# Binding a DUF4304 domain with a helical minibinder

The site on this DUF4304 domain-containing protein posed a mixed chemical problem. Its strands and loops displayed aromatic and aliphatic side chains among charged and polar groups, so a binder had to cover oily surface without leaving buried polar atoms unpaired.

Target sequence: MKITQETISKLNELGYNVWADDKYGFVDMNDYNSATHIGIGTKSHSDDWFCKSFKTPKEKEVTVEWVLDKISKENRYKSLYEYLQKIADKHSISIYPASYGIGVASLFNRSKDIEMVSNKLHSLGLKFKNELSQGGWVYRFIVSKDSENMRVLESLKSA

Starting binder, 72 residues: MTAKELKKFGKKIVKLIKKHPNDKSGAQTVKEILEFHLDKVMAGYMYTPKEQKELIKMLRGIMKQAQKVINN

A model of the two together, with the target as the first chain:
Amino acid sequence: MKITQETISKLNELGYNVWADDKYGFVDMNDYNSATHIGIGTKSHSDDWFCKSFKTPKEKEVTVEWVLDKISKENRYKSLYEYLQKIADKHSISIYPASYGIGVASLFNRSKDIEMVSNKLHSLGLKFKNELSQGGWVYRFIVSKDSENMRVLESLKSA
Amino acid sequence: MTAKELKKFGKKIVKLIKKHPNDKSGAQTVKEILEFHLDKVMAGYMYTPKEQKELIKMLRGIMKQAQKVINN
Repeated sequence: MKITQETISKLNELGYNVWADDKYGFVDMNDYNSATHIGIGTKSHSDDWFCKSFKTPKEKEVTVEWVLDKISKENRYKSLYEYLQKIADKHSISIYPASYGIGVASLFNRSKDIEMVSNKLHSLGLKFKNELSQGGWVYRFIVSKDSENMRVLESLKSA
Repeated sequence: MTAKELKKFGKKIVKLIKKHPNDKSGAQTVKEILEFHLDKVMAGYMYTPKEQKELIKMLRGIMKQAQKVINN
């Protein structure tokens, strides 16, 4: 990727840590020239939900504006992430940024704990898809990042 | 997570990957979750430099095992 040290320094001043990354997390974290992705994370525990790696443009410089646009787009769904953390209320359930939404997964069986979360999501009218892995040991659902779910969340704030 | 808790979590995940060597979609979910944890470790504010180095090595190793299942 193409990125200047000036850009990295400006992002650090704004409160972000940055690192060189790839699809598998094997790139040296200082080797931006070889990297296909840029890692972005906050410097604060209170905002640590936002740690994510973004695929970079092949032929254009990665600028502060480009990074802030990616962060802004993710921040639209921060309240959905925080809500899901509250209702999950279980250590065995992992909540994570997935490709098509916010993932809610049980890694240790089909988990009756995730059934409780699914029932809460259904009763509230949040849209999601559920998946059982091919071998039956991972159960997850993907909560949609869309305007309907954000509208449902807004109605919950007034309740 | 503390470094100790994340190491314990990683040990459990390795056992589950080994028990399910043909579950590609399960391994993909595991990889996505571990990527999230690795991103937090690489951000660098939660762990000492020694802990960070150890956790990066562990998480990359487990993600490599998960990737082998995905590619099988």

All structures and outcomes here were computational predictions of the interface and its quality, untested by experiment. A script made each candidate by mutating the best design so far.

## The helices and their connecting loops

The first candidate carried Arg60Ile in helix 3, where the arginine had touched target Phe26 and hydrogen-bonded to the backbone of target Gly25 and Val27. Computed binding held steady, and the starting design stayed. Isoleucine lay against target Tyr24 and Gly25, suggesting that those hydrogen bonds were replaceable.

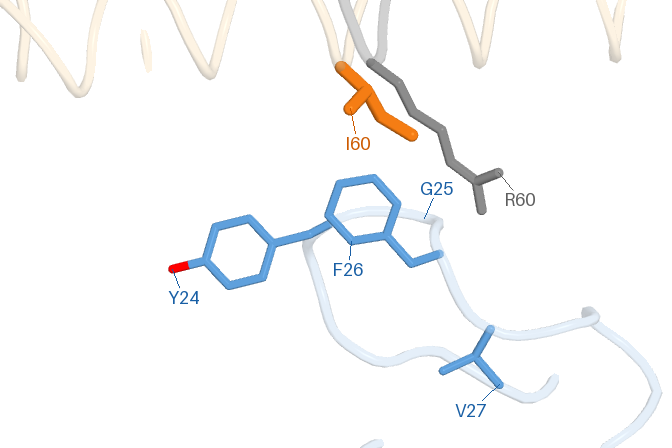
Arg60Ile, with the old side chain in gray, the new one in orange, and target Tyr24, Gly25, Phe26 and Val27 in blue. Dashes in these pictures mark polar contacts in a single prediction; the text follows the consensus of the predictions, so the two can differ.

Thr29Ala and Ile33Met came together in helix 2. Threonine had touched target Val138 and hydrogen-bonded to Arg140, while isoleucine had covered target Ser94, Tyr96 and Leu107. Predicted affinity fell. The hydrogen bond disappeared, as did packing on target Val138 and Ser94, so either mutation could have loosened the fit.

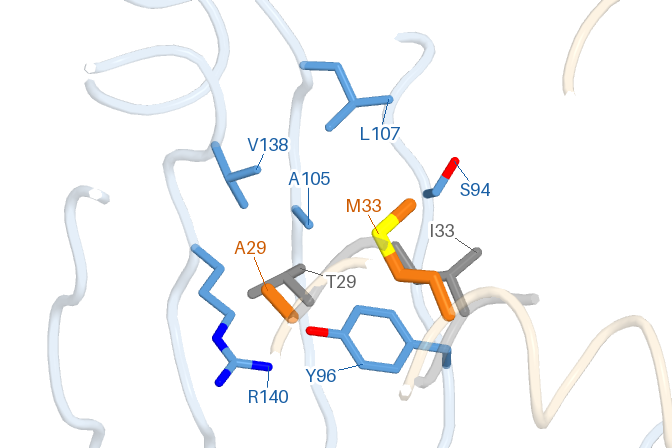
Thr29Ala and Ile33Met beside target Ser94, Tyr96, Leu107, Val138 and Arg140.

The next candidate combined Phe9Ile, Lys12Glu, Asn22Ile and Arg60Gly. Phenylalanine had met target Leu107, lysine target Phe108 and arginine the target's Gly25 loop, while asparagine had only grazed target Gln134. The prediction hardly moved. Binder positions 9, 12 and 60 largely let go, perhaps offset by new contacts such as Ile22 on target Trp137.

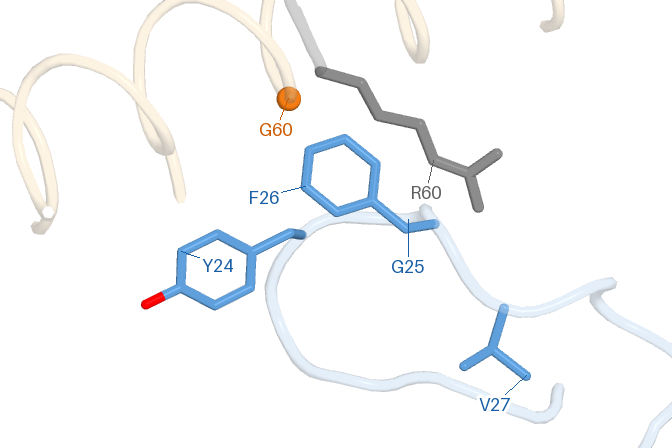
Arg60Gly near target Tyr24, Gly25, Phe26 and Val27.

Lys12Ile, Thr29Gln, Tyr45Trp and Arg60Asp replaced residues touching, respectively, the target's Phe108, Val138 and Arg140, Lys43 loop and Gly25 loop. This candidate scored below the start. All four positions still made contact, but the hydrogen bonds from 29 and 60 were gone. Since Arg60Ile had been tolerated, the loss at 29 seemed the likelier cost of the two.

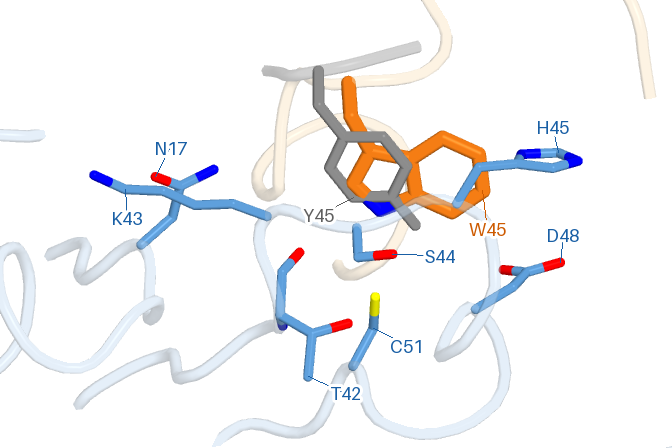
Tyr45Trp beside target Lys43, His45 and Asp48.

Phe36Tyr added a hydroxyl to a helix 2 ring resting on target Trp49, Tyr96 and Pro97. Predicted affinity stayed level. Tyrosine hydrogen-bonded to target Tyr81 and the backbone of Asp48 and Trp49, which may only have repaid the cost of stripping water from those groups.

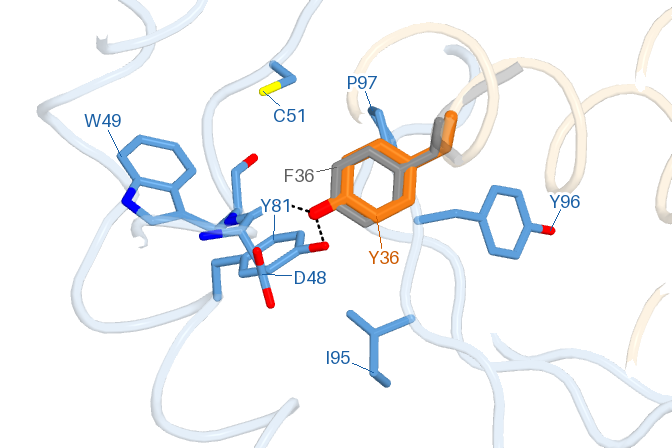
Phe36Tyr among target Asp48, Trp49, Tyr81, Tyr96 and Pro97.

Tyr45Asn shortened a binder loop residue that had spanned target Thr42 through His45, plus Asp48. Computed binding was essentially unchanged. Asparagine merely brushed target Asn17, implying that the tyrosine's broad contact had contributed little.

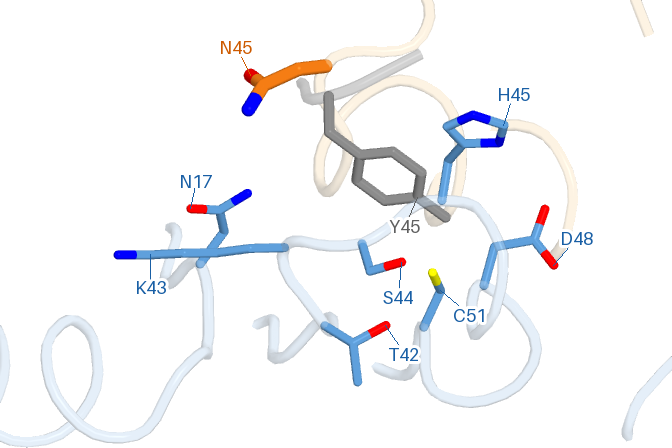
Tyr45Asn near target Asn17, Thr42, Lys43 and His45.

His20Phe altered the loop after helix 1, where histidine had leaned on target Trp137. It came out ahead in the prediction and was carried forward. Phenylalanine kept that contact, and binder Ile17 joined it. A less polar ring probably suited the tryptophan's broad face better.

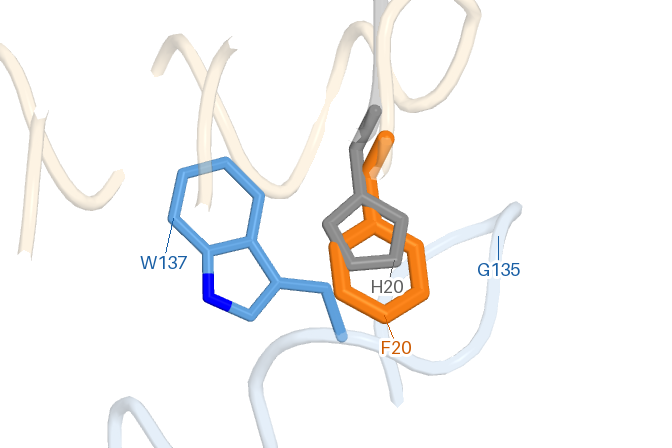
His20Phe beside target Gly135 and Trp137.

## The target's Trp137 loop and the flanking surfaces

Phe20His, Ser25Asp, Tyr45Phe and Lys57Glu followed. Phenylalanine had touched target Trp137, serine had hydrogen-bonded to target Gln134, tyrosine had lain along target Thr42 to Ser44, and lysine had lacked a lasting partner. Computed binding went down. Binder Ile17 left target Trp137, and Asp25 touched target Ser133 without serine's hydrogen bonds. Undoing His20Phe plausibly contributed.

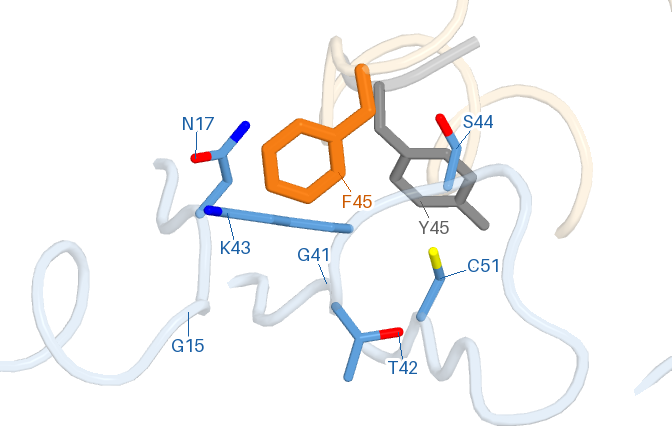
Tyr45Phe beside target Asn17, Thr42, Lys43 and Ser44.

Ser25Leu, alone, replaced the serine bonded to target Gln134 near the start of helix 2. It was predicted to diminish binding. Leucine reached target Glu131, Leu132 and Ser133, but in this background that packing apparently did not cover the lost hydrogen bonds and shifted contacts around target Trp137.

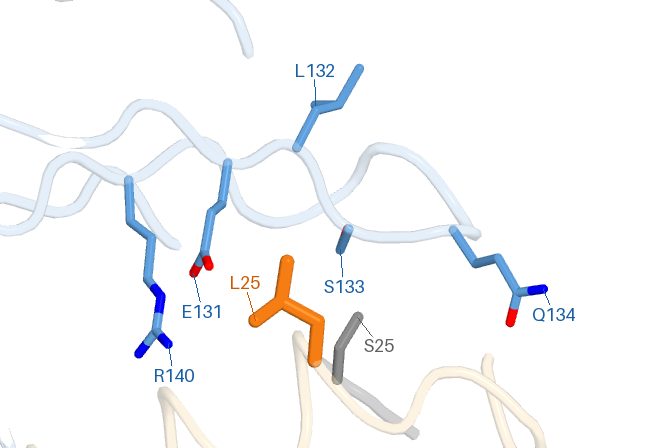
Ser25Leu along target Glu131, Leu132, Ser133 and Gln134.

Val30Trp and Lys31Val changed helix 2 residues that had touched target Trp137 and Tyr24, respectively. The pair came out behind in the prediction. Tryptophan spread over target Leu107, Trp137 and Val138, possibly crowding binder Ile33, which lost target Leu107. The new valine found no stable partner.

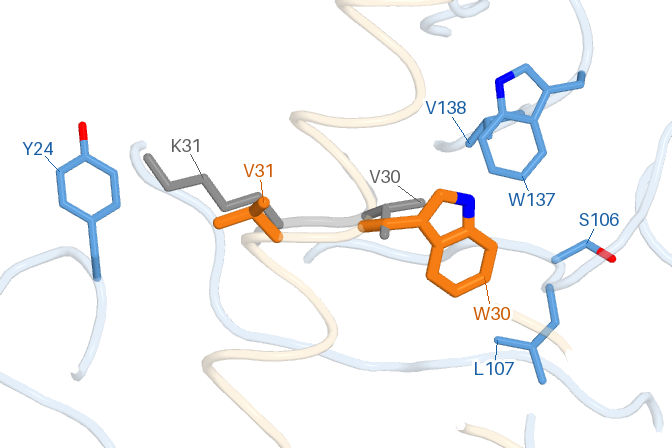
Val30Trp and Lys31Val with target Tyr24, Leu107, Trp137 and Val138.

Lys12Arg exchanged the helix 1 lysine on target Phe108 for another cation. It scored about level with the best design so far. Arginine kept the contact, though near the like-charged target Arg110, and seemed to offer nothing extra.

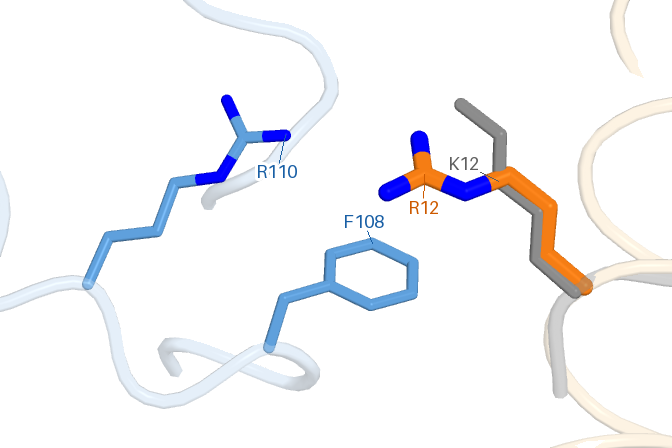
Lys12Arg near target Phe108 and Arg110.

Phe20Asn, Met42Lys, Tyr45Lys and Arg60Lys replaced residues on, respectively, target Trp137, Trp19 and Met29, Thr42 to Ser44, and Tyr24 and Gly25. Predicted affinity was about the same. Binder Lys42 formed a salt bridge with target Asp21, and Lys45 hydrogen-bonded to target Thr42. Such gains may have balanced the loss of the ring at binder position 20.

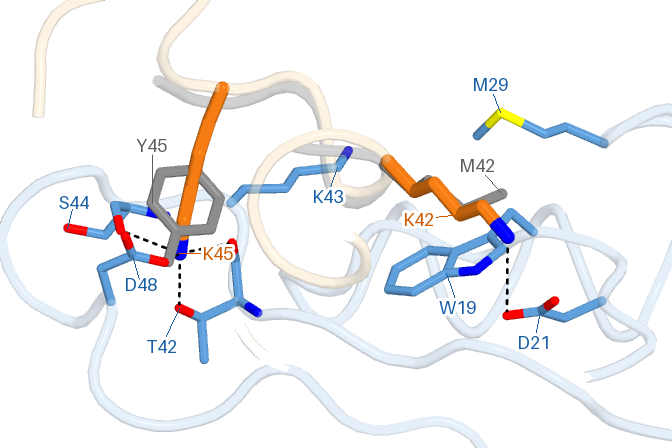
Met42Lys and Tyr45Lys with target Trp19, Asp21, Met29, Thr42 and Ser44.

Phe9Leu, Lys12Arg, Leu16Lys and Ser25Leu arrived together. The old residues had contacted, in order, target Leu107, Phe108, both Phe108 and Trp137, and Gln134. Computed binding went up, and all four mutations were kept. Binder Leu9, Arg12 and Lys16 gathered on target Phe108, while Leu25 met target Glu131, Ser133 and Arg140. Alone, Ser25Leu had been unfavorable and Lys12Arg neutral, so the gain probably arose from the other mutations or from the combination.

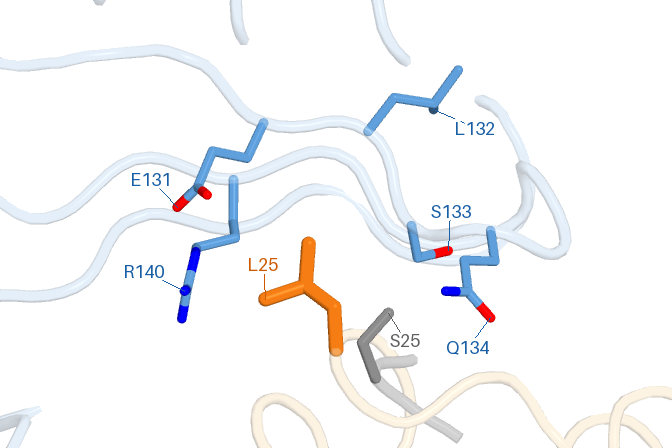
Ser25Leu beside target Glu131, Ser133, Gln134 and Arg140.

## Helix 2 across the target's strands

Gly26Ala and Met42Lys lay toward opposite ends of helix 2. Glycine had scarcely reached target Ser133, Trp137 and Val138, while methionine had rested on target Trp19 and Met29. Predicted affinity rose, making this the best design so far. Alanine's methyl settled against target Trp137 and Val138, and lysine preserved methionine's contacts while pairing with target Asp21. Either change could have helped.

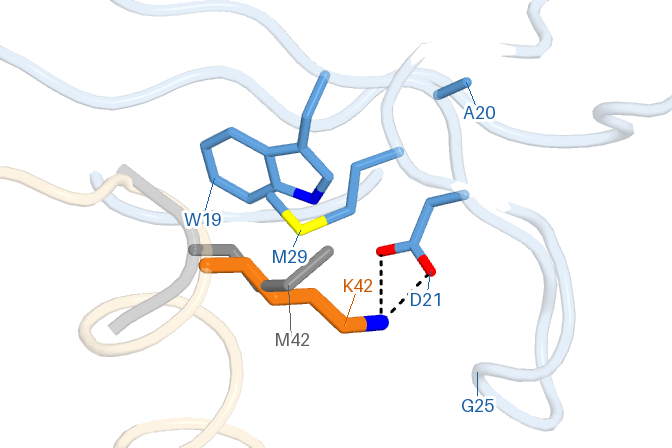
Met42Lys among target Trp19, Asp21 and Met29.

Phe36Trp enlarged the ring that now sat on target Tyr81, Tyr96 and Pro97. Computed binding showed no clear change, so phenylalanine stayed. Tryptophan added packing and a hydrogen bond to the backbone at target Trp49. This site seemed to accept different aromatics about equally.

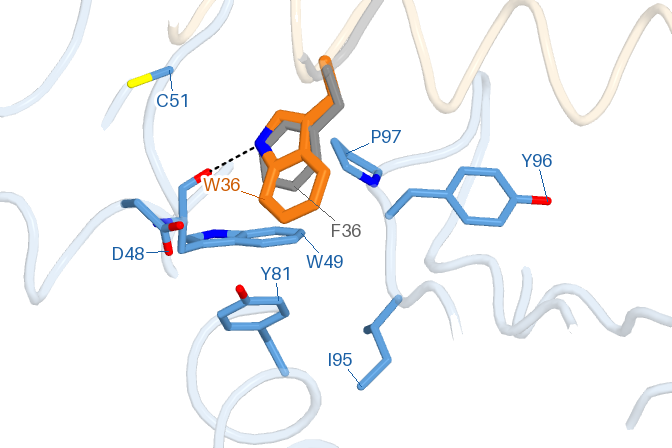
Phe36Trp among target Trp49, Tyr81, Tyr96 and Pro97.

Ala26Tyr and Tyr45Leu replaced the alanine on target Trp137 and Val138 and the tyrosine on target Lys43, His45 and Cys51. The candidate scored far below the best design so far. Binder Tyr26 gave up target Val138 and hydrogen-bonded to the backbone of target Leu107, while Leu45 retained only target Lys43. Because position 45 had been tolerant, excess bulk at 26 was the likelier cause.

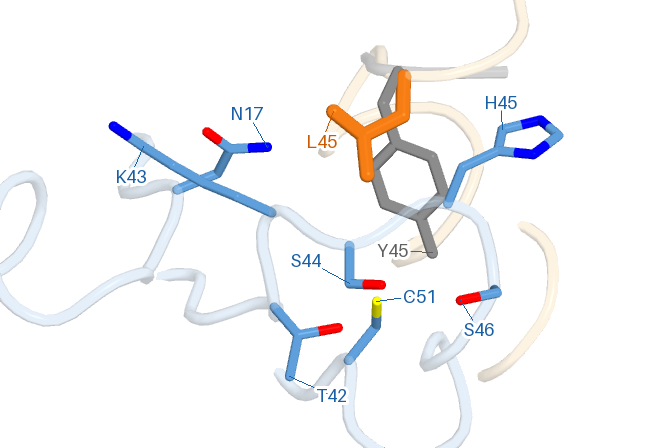
Tyr45Leu near target Lys43, His45 and Cys51.

Lys42Thr shortened the residue that had touched target Trp19 and Met29 and paired with Asp21. Predicted affinity dropped. Threonine reached only target Trp19, and binder Ala43 lost its backbone hydrogen bond to target Asn17. Lysine's length, charge or both therefore appeared to matter.

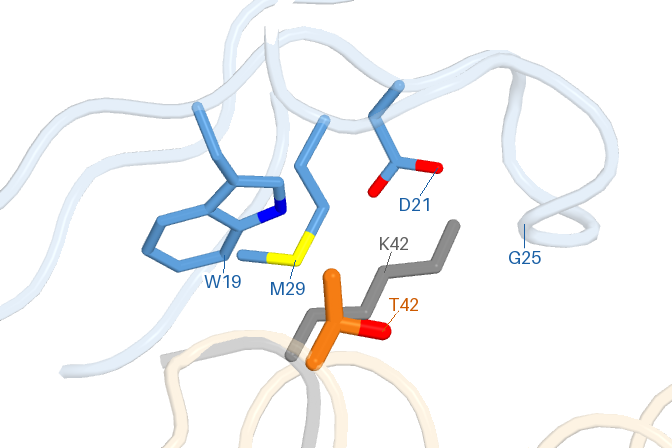
Lys42Thr beside target Trp19, Asp21 and Met29.

Ile33Trp put an indole where isoleucine had covered target Ser94, Tyr96 and Leu107. Computed binding went down sharply. Tryptophan kept those partners and even hydrogen-bonded to target Ser94, so its own contacts did not explain the result. Losses elsewhere, including binder Ile13 on target Phe108, hinted that its bulk had shifted the binder.

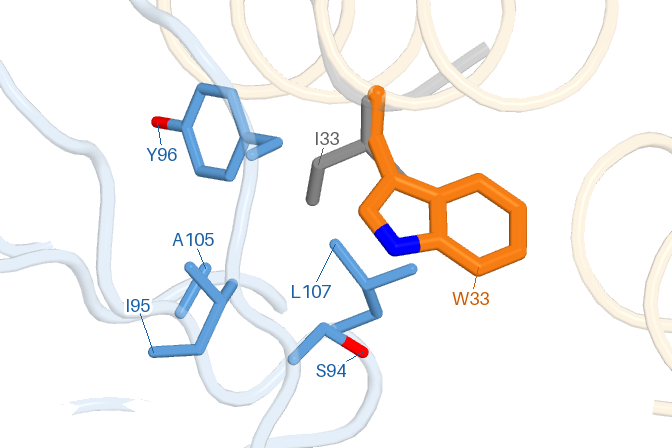
Ile33Trp against target Ser94, Tyr96 and Leu107.

Arg12Trp, Phe20Leu, Asp39Met and Lys42Val were tried together. Arginine had touched target Phe108, phenylalanine target Gly135 and Trp137, aspartate target Trp19, Cys51 and Lys52, and lysine target Trp19, Asp21 and Met29. The candidate came out far behind in the prediction. Most of those contacts survived, and binder Trp12 added target Leu107 and Trp137. Losing the salt bridge at 42 and the ring at 20 may have outweighed that, though neither was isolated here.

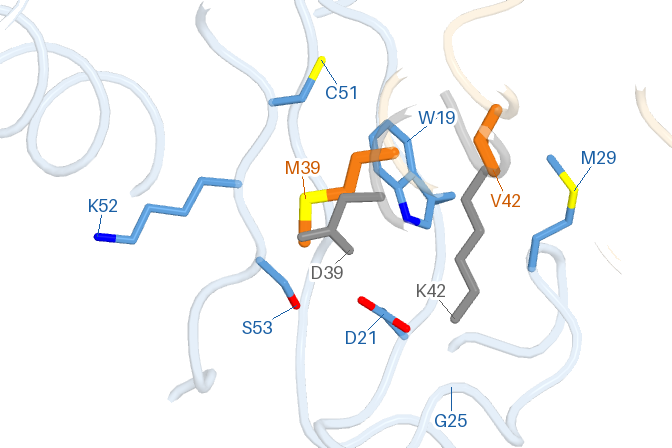
Asp39Met and Lys42Val with target Trp19, Asp21, Met29, Cys51 and Lys52.

## The interface as a whole

The best design overall carried Phe9Leu, Lys12Arg, Leu16Lys, His20Phe, Ser25Leu, Gly26Ala and Met42Lys. It scored far above the start, with a confidently predicted interface.

Final binder: MTAKELKKLGKRIVKKIKKFPNDKLAAQTVKEILEFHLDKVKAGYMYTPKEQKELIKMLRGIMKQAQKVINN

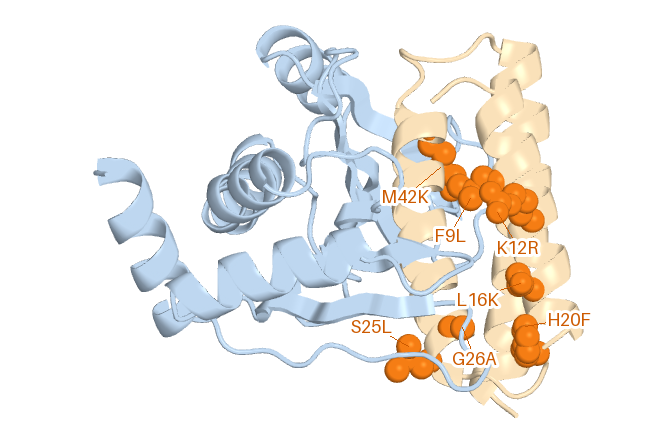
The final complex, with the target in pale blue, the binder in pale orange and side chains that differ from the start as orange spheres.

The predictions favored a binder that covered the target's Trp137 and Phe108. Phenylalanine at binder position 20 gave the only gain traced to a single mutation, and Leu9, Arg12, Ile13, Lys16 and Ile17 completed that cover. Along helix 2, the favored design placed compact Ala26, Thr29, Val30 and Ile33 against the target's strands, an aromatic ring at 36, and a long, positive side chain at 42 that could lie on target Trp19 while reaching Asp21.

Binder positions 45 and 60 tolerated very different side chains, and extra hydrogen bonds at 36 brought no predicted benefit. The predictions argued against tryptophan at 33 and a short, uncharged residue at 42 and, less certainly because those mutations came in pairs, against large aromatics at 26 and 30.